# Fitting a helical binder to a stress-response A/B barrel protein

How can two helices grip a surface where acidic side chains and exposed backbone lie among small nonpolar patches? Polar groups give up water when covered, so they need new partners. This site on a stress-response A/B barrel domain-containing protein poses that problem for a 74-residue minibinder.

Target: MPFVQVTQIQFKELVVDEEVKSICDGALALKASCLHPTTGQPLIKSITGGIDQSTEGRQGGMTHVFVTEFETEDDRRIYVNEDQQHRKFCEQLSDMTAKISIVDFAPGVF

Starting binder: NAEIVYLQFILQKHINSLAKHKRELKEVRAMLKSGKGDGKTPAELRKDEKDYELAIVVTKAKIVKTKRKLKAAQ

Here is the predicted structure of the unmutated complex.
Amino acid sequence: MPFVQVTQIQFKELVVDEEVKSICDGALALKASCLHPTTGQPLIKSITGGIDQSTEGRQGGMTHVFVTEFETEDDRRIYVNEDQQHRKFCEQLSDMTAKISIVDFAPGVF
Amino acid sequence: NAEIVYLQFILQKHINSLAKHKRELKEVRAMLKSGKGDGKTPAELRKDEKDYELAIVVTKAKIVKTKRKLKAAQ
């Protein structure tokens, strides 16, 4: 059963645009670096993201979004709780973030 | 040109952010003047005011820098 994580970020105002681009590229690179400890396969099935382009005024200050898909909940569990590349990335991201929102869902489950 | 399109988009985001920060600053100052703090203390509102003032300064600098990059790319 696939799982999806949606991450929305408001970067701190003092973070320069080049650093925002760099950390966002680092997020995309997690697909290549976050590997299942037994199988060696990527934990992340897909990851995409971008800068907010909404026009409705409801972004709540969020500037960027990532959508991360996992083939299974077990892949998501390992990624969230155990993967060291993900942990290191989260620490780096935290230093740059004024606000963050993370929600996980199984597609079609309401 | 992908770089030009990217820089134009980033420039517009900074322009929009500047407008938002100016509105936020105006709102916080109105709350301080009226004494109606929306559940925040005067100290919290003055911190918000300083944060928005800084955000305006920083965002203006980002606009200038992005315009320079855009001019150099064209």

All structures and outcomes here are computed predictions, untested by experiment. Each candidate makes one substitution in the baseline, the best design so far.

## 1. Binder position 48

Is the candidate with glutamate in place of Asp48 predicted to bind more strongly?

Result: No, it appears comparable, and the baseline stays. Neither acid makes lasting contact with the target from this spot on helix 2.

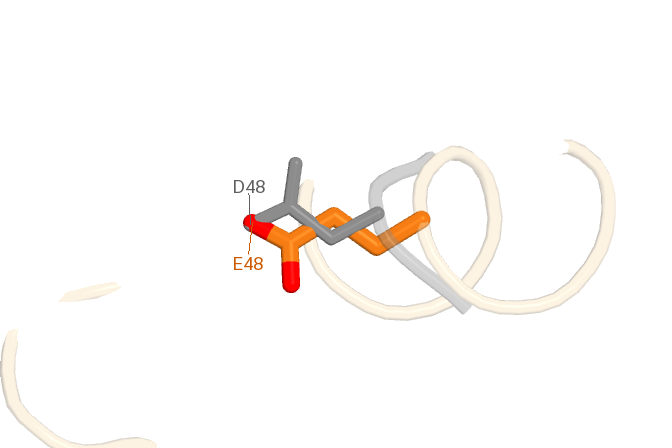
Glutamate (orange) in place of Asp48 (gray), with no target residue (otherwise blue) near enough to draw. These views use one predicted model apiece and draw its polar contacts as dashes; the text follows the consensus of the predictions, so the two can differ.

## 2. Binder position 14

Would you expect phenylalanine in place of His14 to loosen the binder's hold?

Result: Yes, the predicted hold is far weaker. On helix 1, histidine rests against target Asp17 and hydrogen-bonds to it. Phenylalanine's ring cannot make that bond, which may be why this candidate has no reliable bound position.

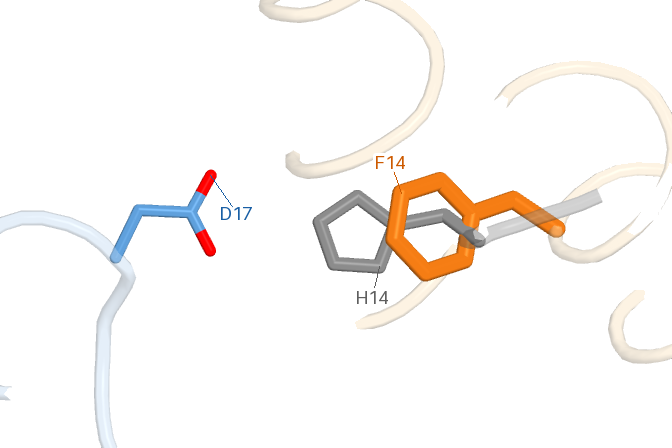
Phenylalanine in place of His14, with target Asp17.

## 3. Binder position 62

In the model, does leucine in place of Lys62 tighten or loosen the complex?

Result: It loosens the modelled complex greatly. Lysine reaches from helix 2 to hydrogen-bond with the backbone of target Glu13 and Val15. Leucine is shorter and lacks the amino group, and the binder's placement becomes uncertain.

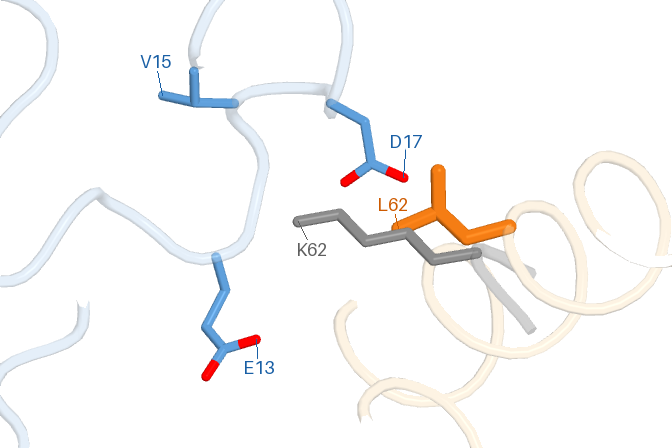
Leucine in place of Lys62, with target Glu13, Val15 and Asp17.

## 4. Binder position 14

Is the candidate with glycine in place of His14 worth synthesizing for tighter binding?

Result: No, it is predicted to bind far worse, with no dependable arrangement on the target. Glycine can destabilize a helix, but the loss it shares with phenylalanine, the hydrogen bond to target Asp17, is the simpler explanation.

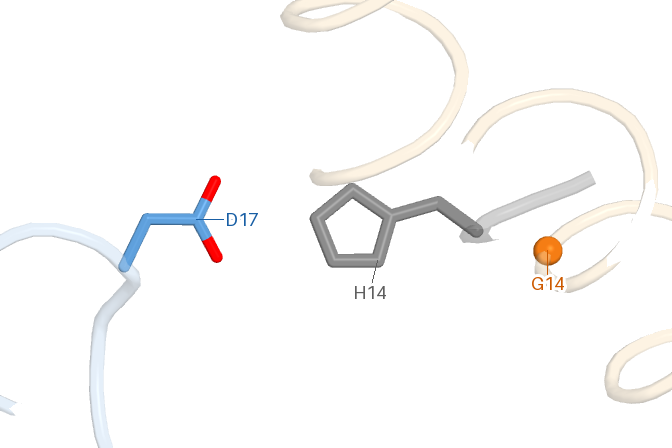
Glycine in place of His14, with target Asp17.

## 5. Binder position 10

Is leucine in place of Ile10 predicted to strengthen binding?

Result: Yes, predicted binding improves, and this becomes the baseline. On helix 1, isoleucine only grazes target Asp17 and Ile51, whereas leucine settles against both, perhaps because it branches farther from the backbone. Elsewhere, binder Tyr6 meets target Ile51, binder Lys20 meets target Gly61, and binder Lys62 gains a salt bridge to target Glu13.

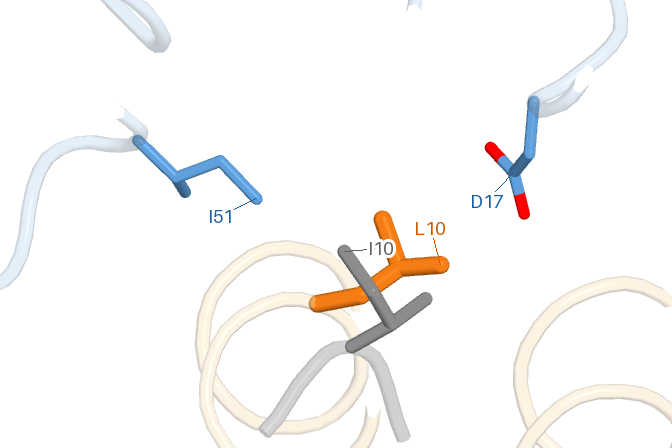
Leucine in place of Ile10, with target Asp17 and Ile51.

## 6. Binder position 58

Would you expect threonine in place of Val58 to loosen the hold?

Result: Yes, the computed hold weakens sharply. On helix 2, valine lies against target Glu13 and Leu14, while threonine keeps only Leu14. Binder Tyr6 and Lys20 also lose their packing. Threonine resembles valine in shape, so its hydroxyl is probably ill suited here.

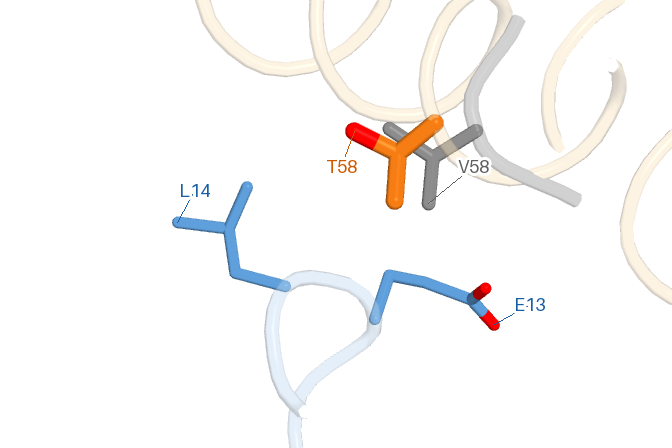
Threonine in place of Val58, with target Glu13 and Leu14.

## 7. Binder position 66

Does histidine in place of Thr66 tighten or loosen the modelled complex?

Result: The predicted complex is much looser. This helix 2 threonine merely brushes target Asp17. A ring might crowd that space, but without a trustworthy bound structure the cause remains unclear.

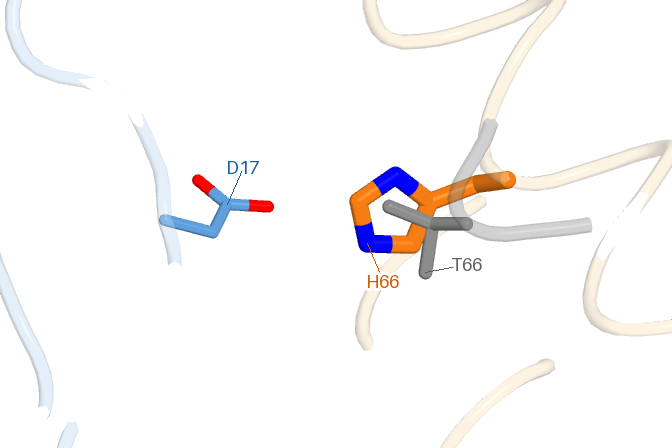
Histidine in place of Thr66, with target Asp17.

## 8. Binder position 9

If the goal is tighter binding, is the candidate with alanine in place of Phe9 worth making?

Result: Likely yes. It is predicted to bind better and becomes the baseline. On helix 1, phenylalanine touches target Gln53 and hydrogen-bonds to it through its own backbone. Alanine loses that bond but touches both Ile51 and Gln53, suggesting that a small side chain lets the helix sit more snugly.

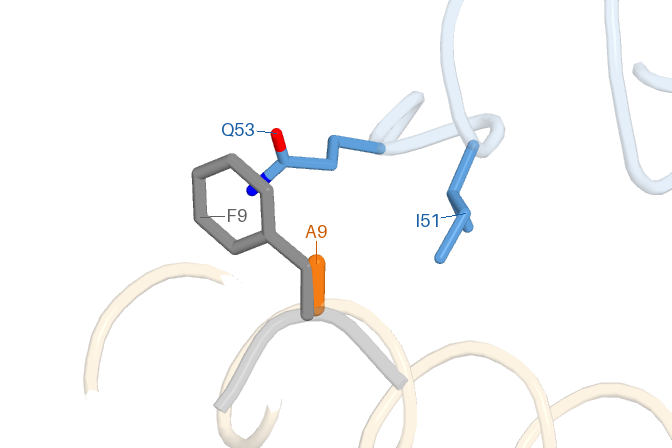
Alanine in place of Phe9, with target Ile51 and Gln53.

## 9. Binder position 1

Is the candidate with glutamine in place of Asn1 predicted to bind more strongly?

Result: No, its predicted binding is weaker. Neither amide steadily engages the target from this terminal loop, so the contacts do not explain the decline.

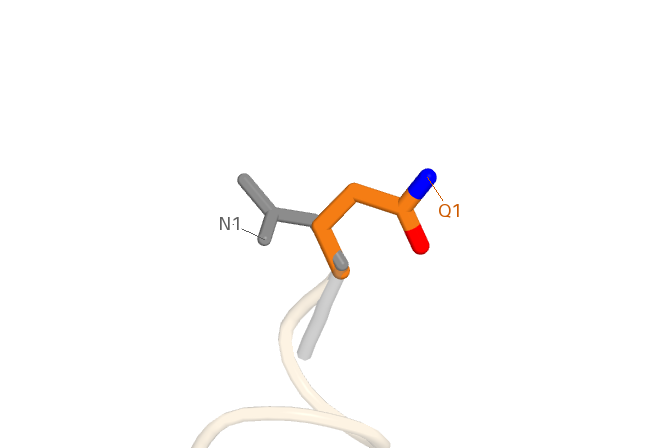
Glutamine in place of Asn1, with no target residue near enough to draw.

## 10. Binder position 59

Would you expect tyrosine in place of Thr59 to loosen the binder's grip?

Result: Yes, the modelled grip loosens. Threonine hydrogen-bonds from helix 2 to target Glu13. Tyrosine only leans on that residue, its hydroxyl probably too far out. Binder Lys13 switches its salt bridge from target Glu13 to Asp52, and binder Tyr6 and Leu10 leave target Ile51.

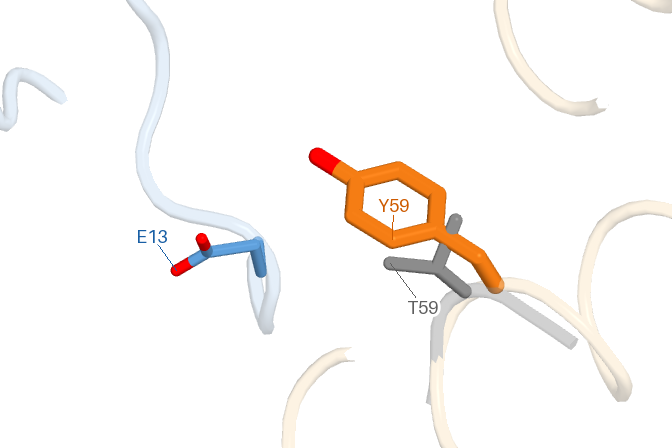
Tyrosine in place of Thr59, with target Glu13.

## 11. Binder position 17

In the model, does asparagine in place of Ser17 tighten or loosen the complex?

Result: It loosens the computed complex. On helix 1, serine scarcely reaches target Glu13 and Thr63, while asparagine hydrogen-bonds to Glu13. However, binder Lys13 loses its salt bridge to that glutamate, and binder Tyr6 and Leu10 lose target Ile51. The new bond may displace more than it adds.

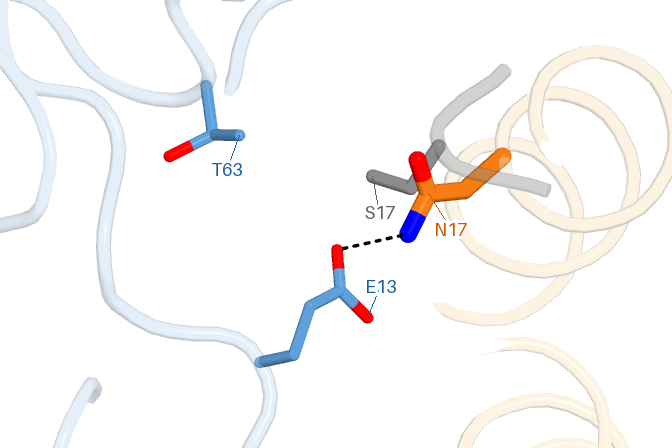
Asparagine in place of Ser17, with target Glu13 and Thr63.

## 12. Binder position 20

Is the candidate with tryptophan in place of Lys20 worth synthesizing for tighter binding?

Result: Likely yes. Predicted binding strengthens, and this becomes the baseline. From helix 1, lysine touches only target Gly61, whereas tryptophan covers Gln10, Gly60 and Gly61. Glycines leave the backbone accessible, which plausibly suits a broad, flat ring.

Binder Gln12 also gains contact with target Gln53, and binder Asn16 gains hydrogen bonds to target Asp52 and the Ser54 backbone. In exchange, binder His21 loses its hydrogen bond to target Glu13, and binder Lys65 its salt bridge to target Glu18.

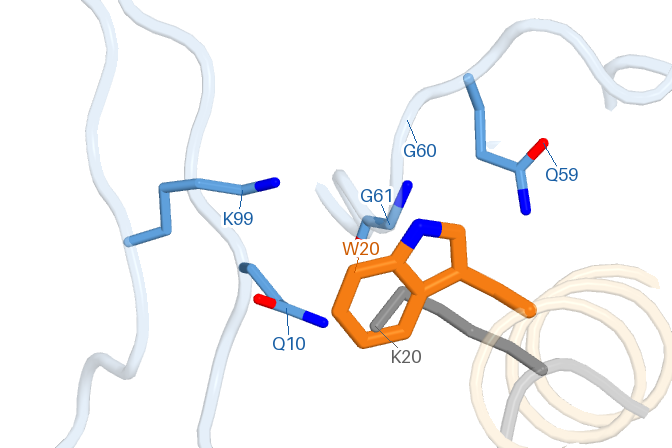
Tryptophan in place of Lys20, with target residues including Gln10, Gly60 and Gly61.

## 13. Binder position 62

Is arginine in place of Lys62 predicted to strengthen binding?

Result: No, binding appears weaker in the model. Arginine keeps the hydrogen bonds to the backbone of target Glu13 and Val15, but loses lysine's salt bridges to Glu13 and Asp17. Binder Lys13 and Ser17 lose their bonds to Glu13 too, although binder Ala9 regains target Ile51. Taken with the leucine candidate, this suggests that both charge and shape matter.

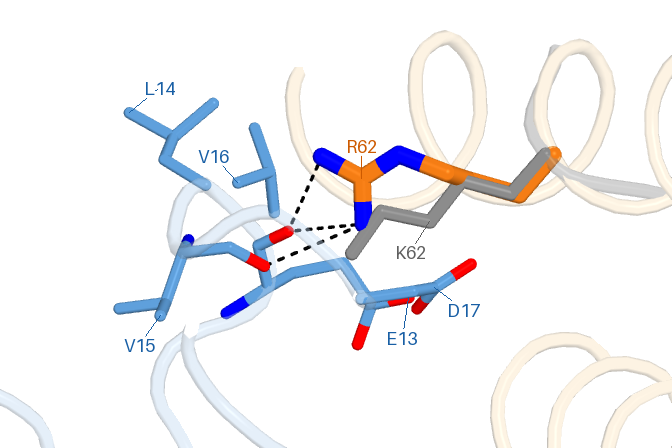
Arginine in place of Lys62, with target Glu13 through Asp17.

## 14. Binder position 13

Would you expect leucine in place of Lys13 to loosen the hold?

Result: Yes, the predicted hold loosens. Both side chains extend from helix 1 to target Ile51 and Thr63, but only lysine also pairs with target Glu13, which probably gives it the advantage. Binder Gln12 and Asn16 lose contacts as well.

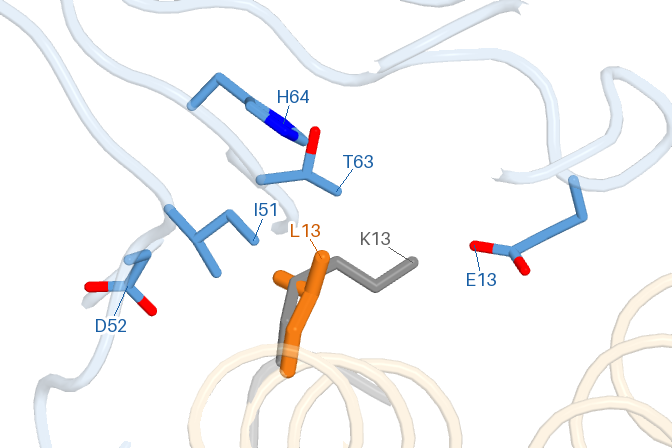
Leucine in place of Lys13, with target residues including Glu13, Ile51 and Thr63.

## 15. Binder position 16

Does lysine in place of Asn16 tighten or loosen the modelled complex?

Result: Neither. Predicted binding is about the same, so asparagine stays. On helix 1, it hydrogen-bonds with target Asp52, Ser54 and Gln59. Lysine bonds to the backbone of the first two and forms a salt bridge with Asp52, but loses Gln59, while binder Gln12 leaves target Gln53. The gains and losses seem to cancel.

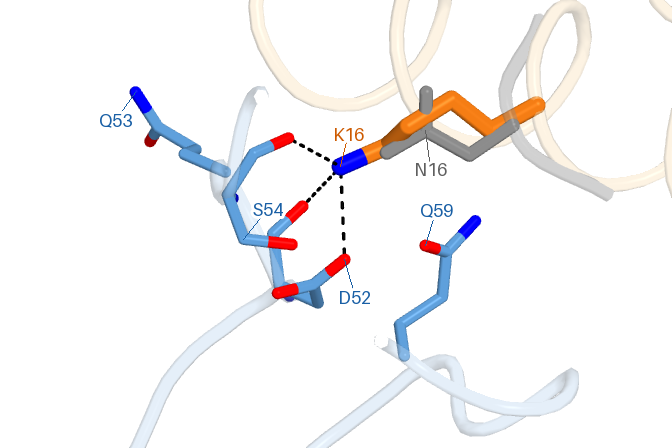
Lysine in place of Asn16, with target Asp52, Gln53, Ser54 and Gln59.

## 16. Binder position 9

For tighter binding, is the candidate with lysine in place of Ala9 worth making?

Result: No, it is expected to bind worse. Like phenylalanine, lysine touches target Gln53 and adds a backbone hydrogen bond to it. Meanwhile, binder Ser17 loses the bond it now makes to target Glu13. Both larger residues trail alanine, suggesting a preference for small size.

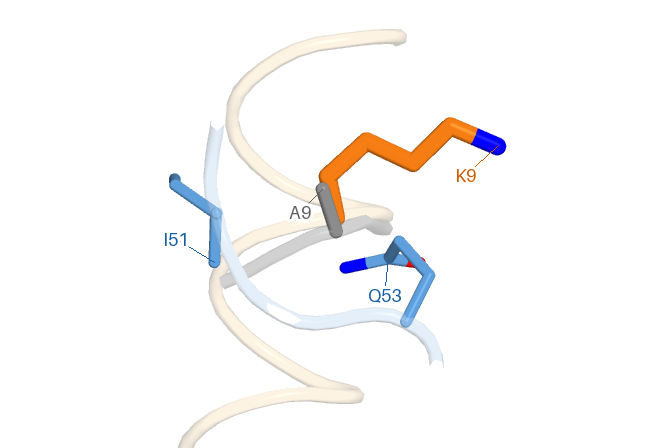
Lysine in place of Ala9, with target Ile51 and Gln53.

## What this target wants from a binder

The best design carries leucine in place of Ile10, alanine in place of Phe9 and tryptophan in place of Lys20. It is predicted to bind far better than the start, with a confidently modelled interface.

Final binder: NAEIVYLQALLQKHINSLAWHKRELKEVRAMLKSGKGDGKTPAELRKDEKDYELAIVVTKAKIVKTKRKLKAAQ

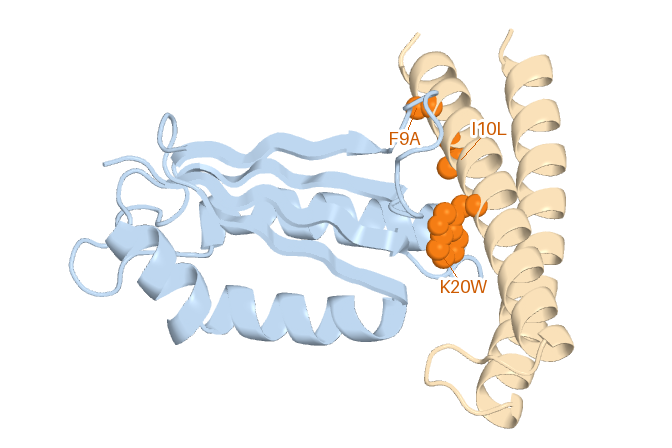
The final complex, with the target pale blue, the binder pale orange and the substituted side chains as orange spheres.

The predictions favor closely fitted polar partners for target Glu13 and Asp17: on the binder, lysines at 13 and 62, histidine at 14, and small hydroxyl side chains at 17 and 59. Around these they favor alanine at 9, leucine at 10, nonpolar valine at 58, and tryptophan at 20 against the target's glycine-containing loop.

They disfavor removing those polar partners, adding bulk at binder positions 9, 17, 59 or 66, and even such similar-looking replacements as threonine at 58 or arginine at 62.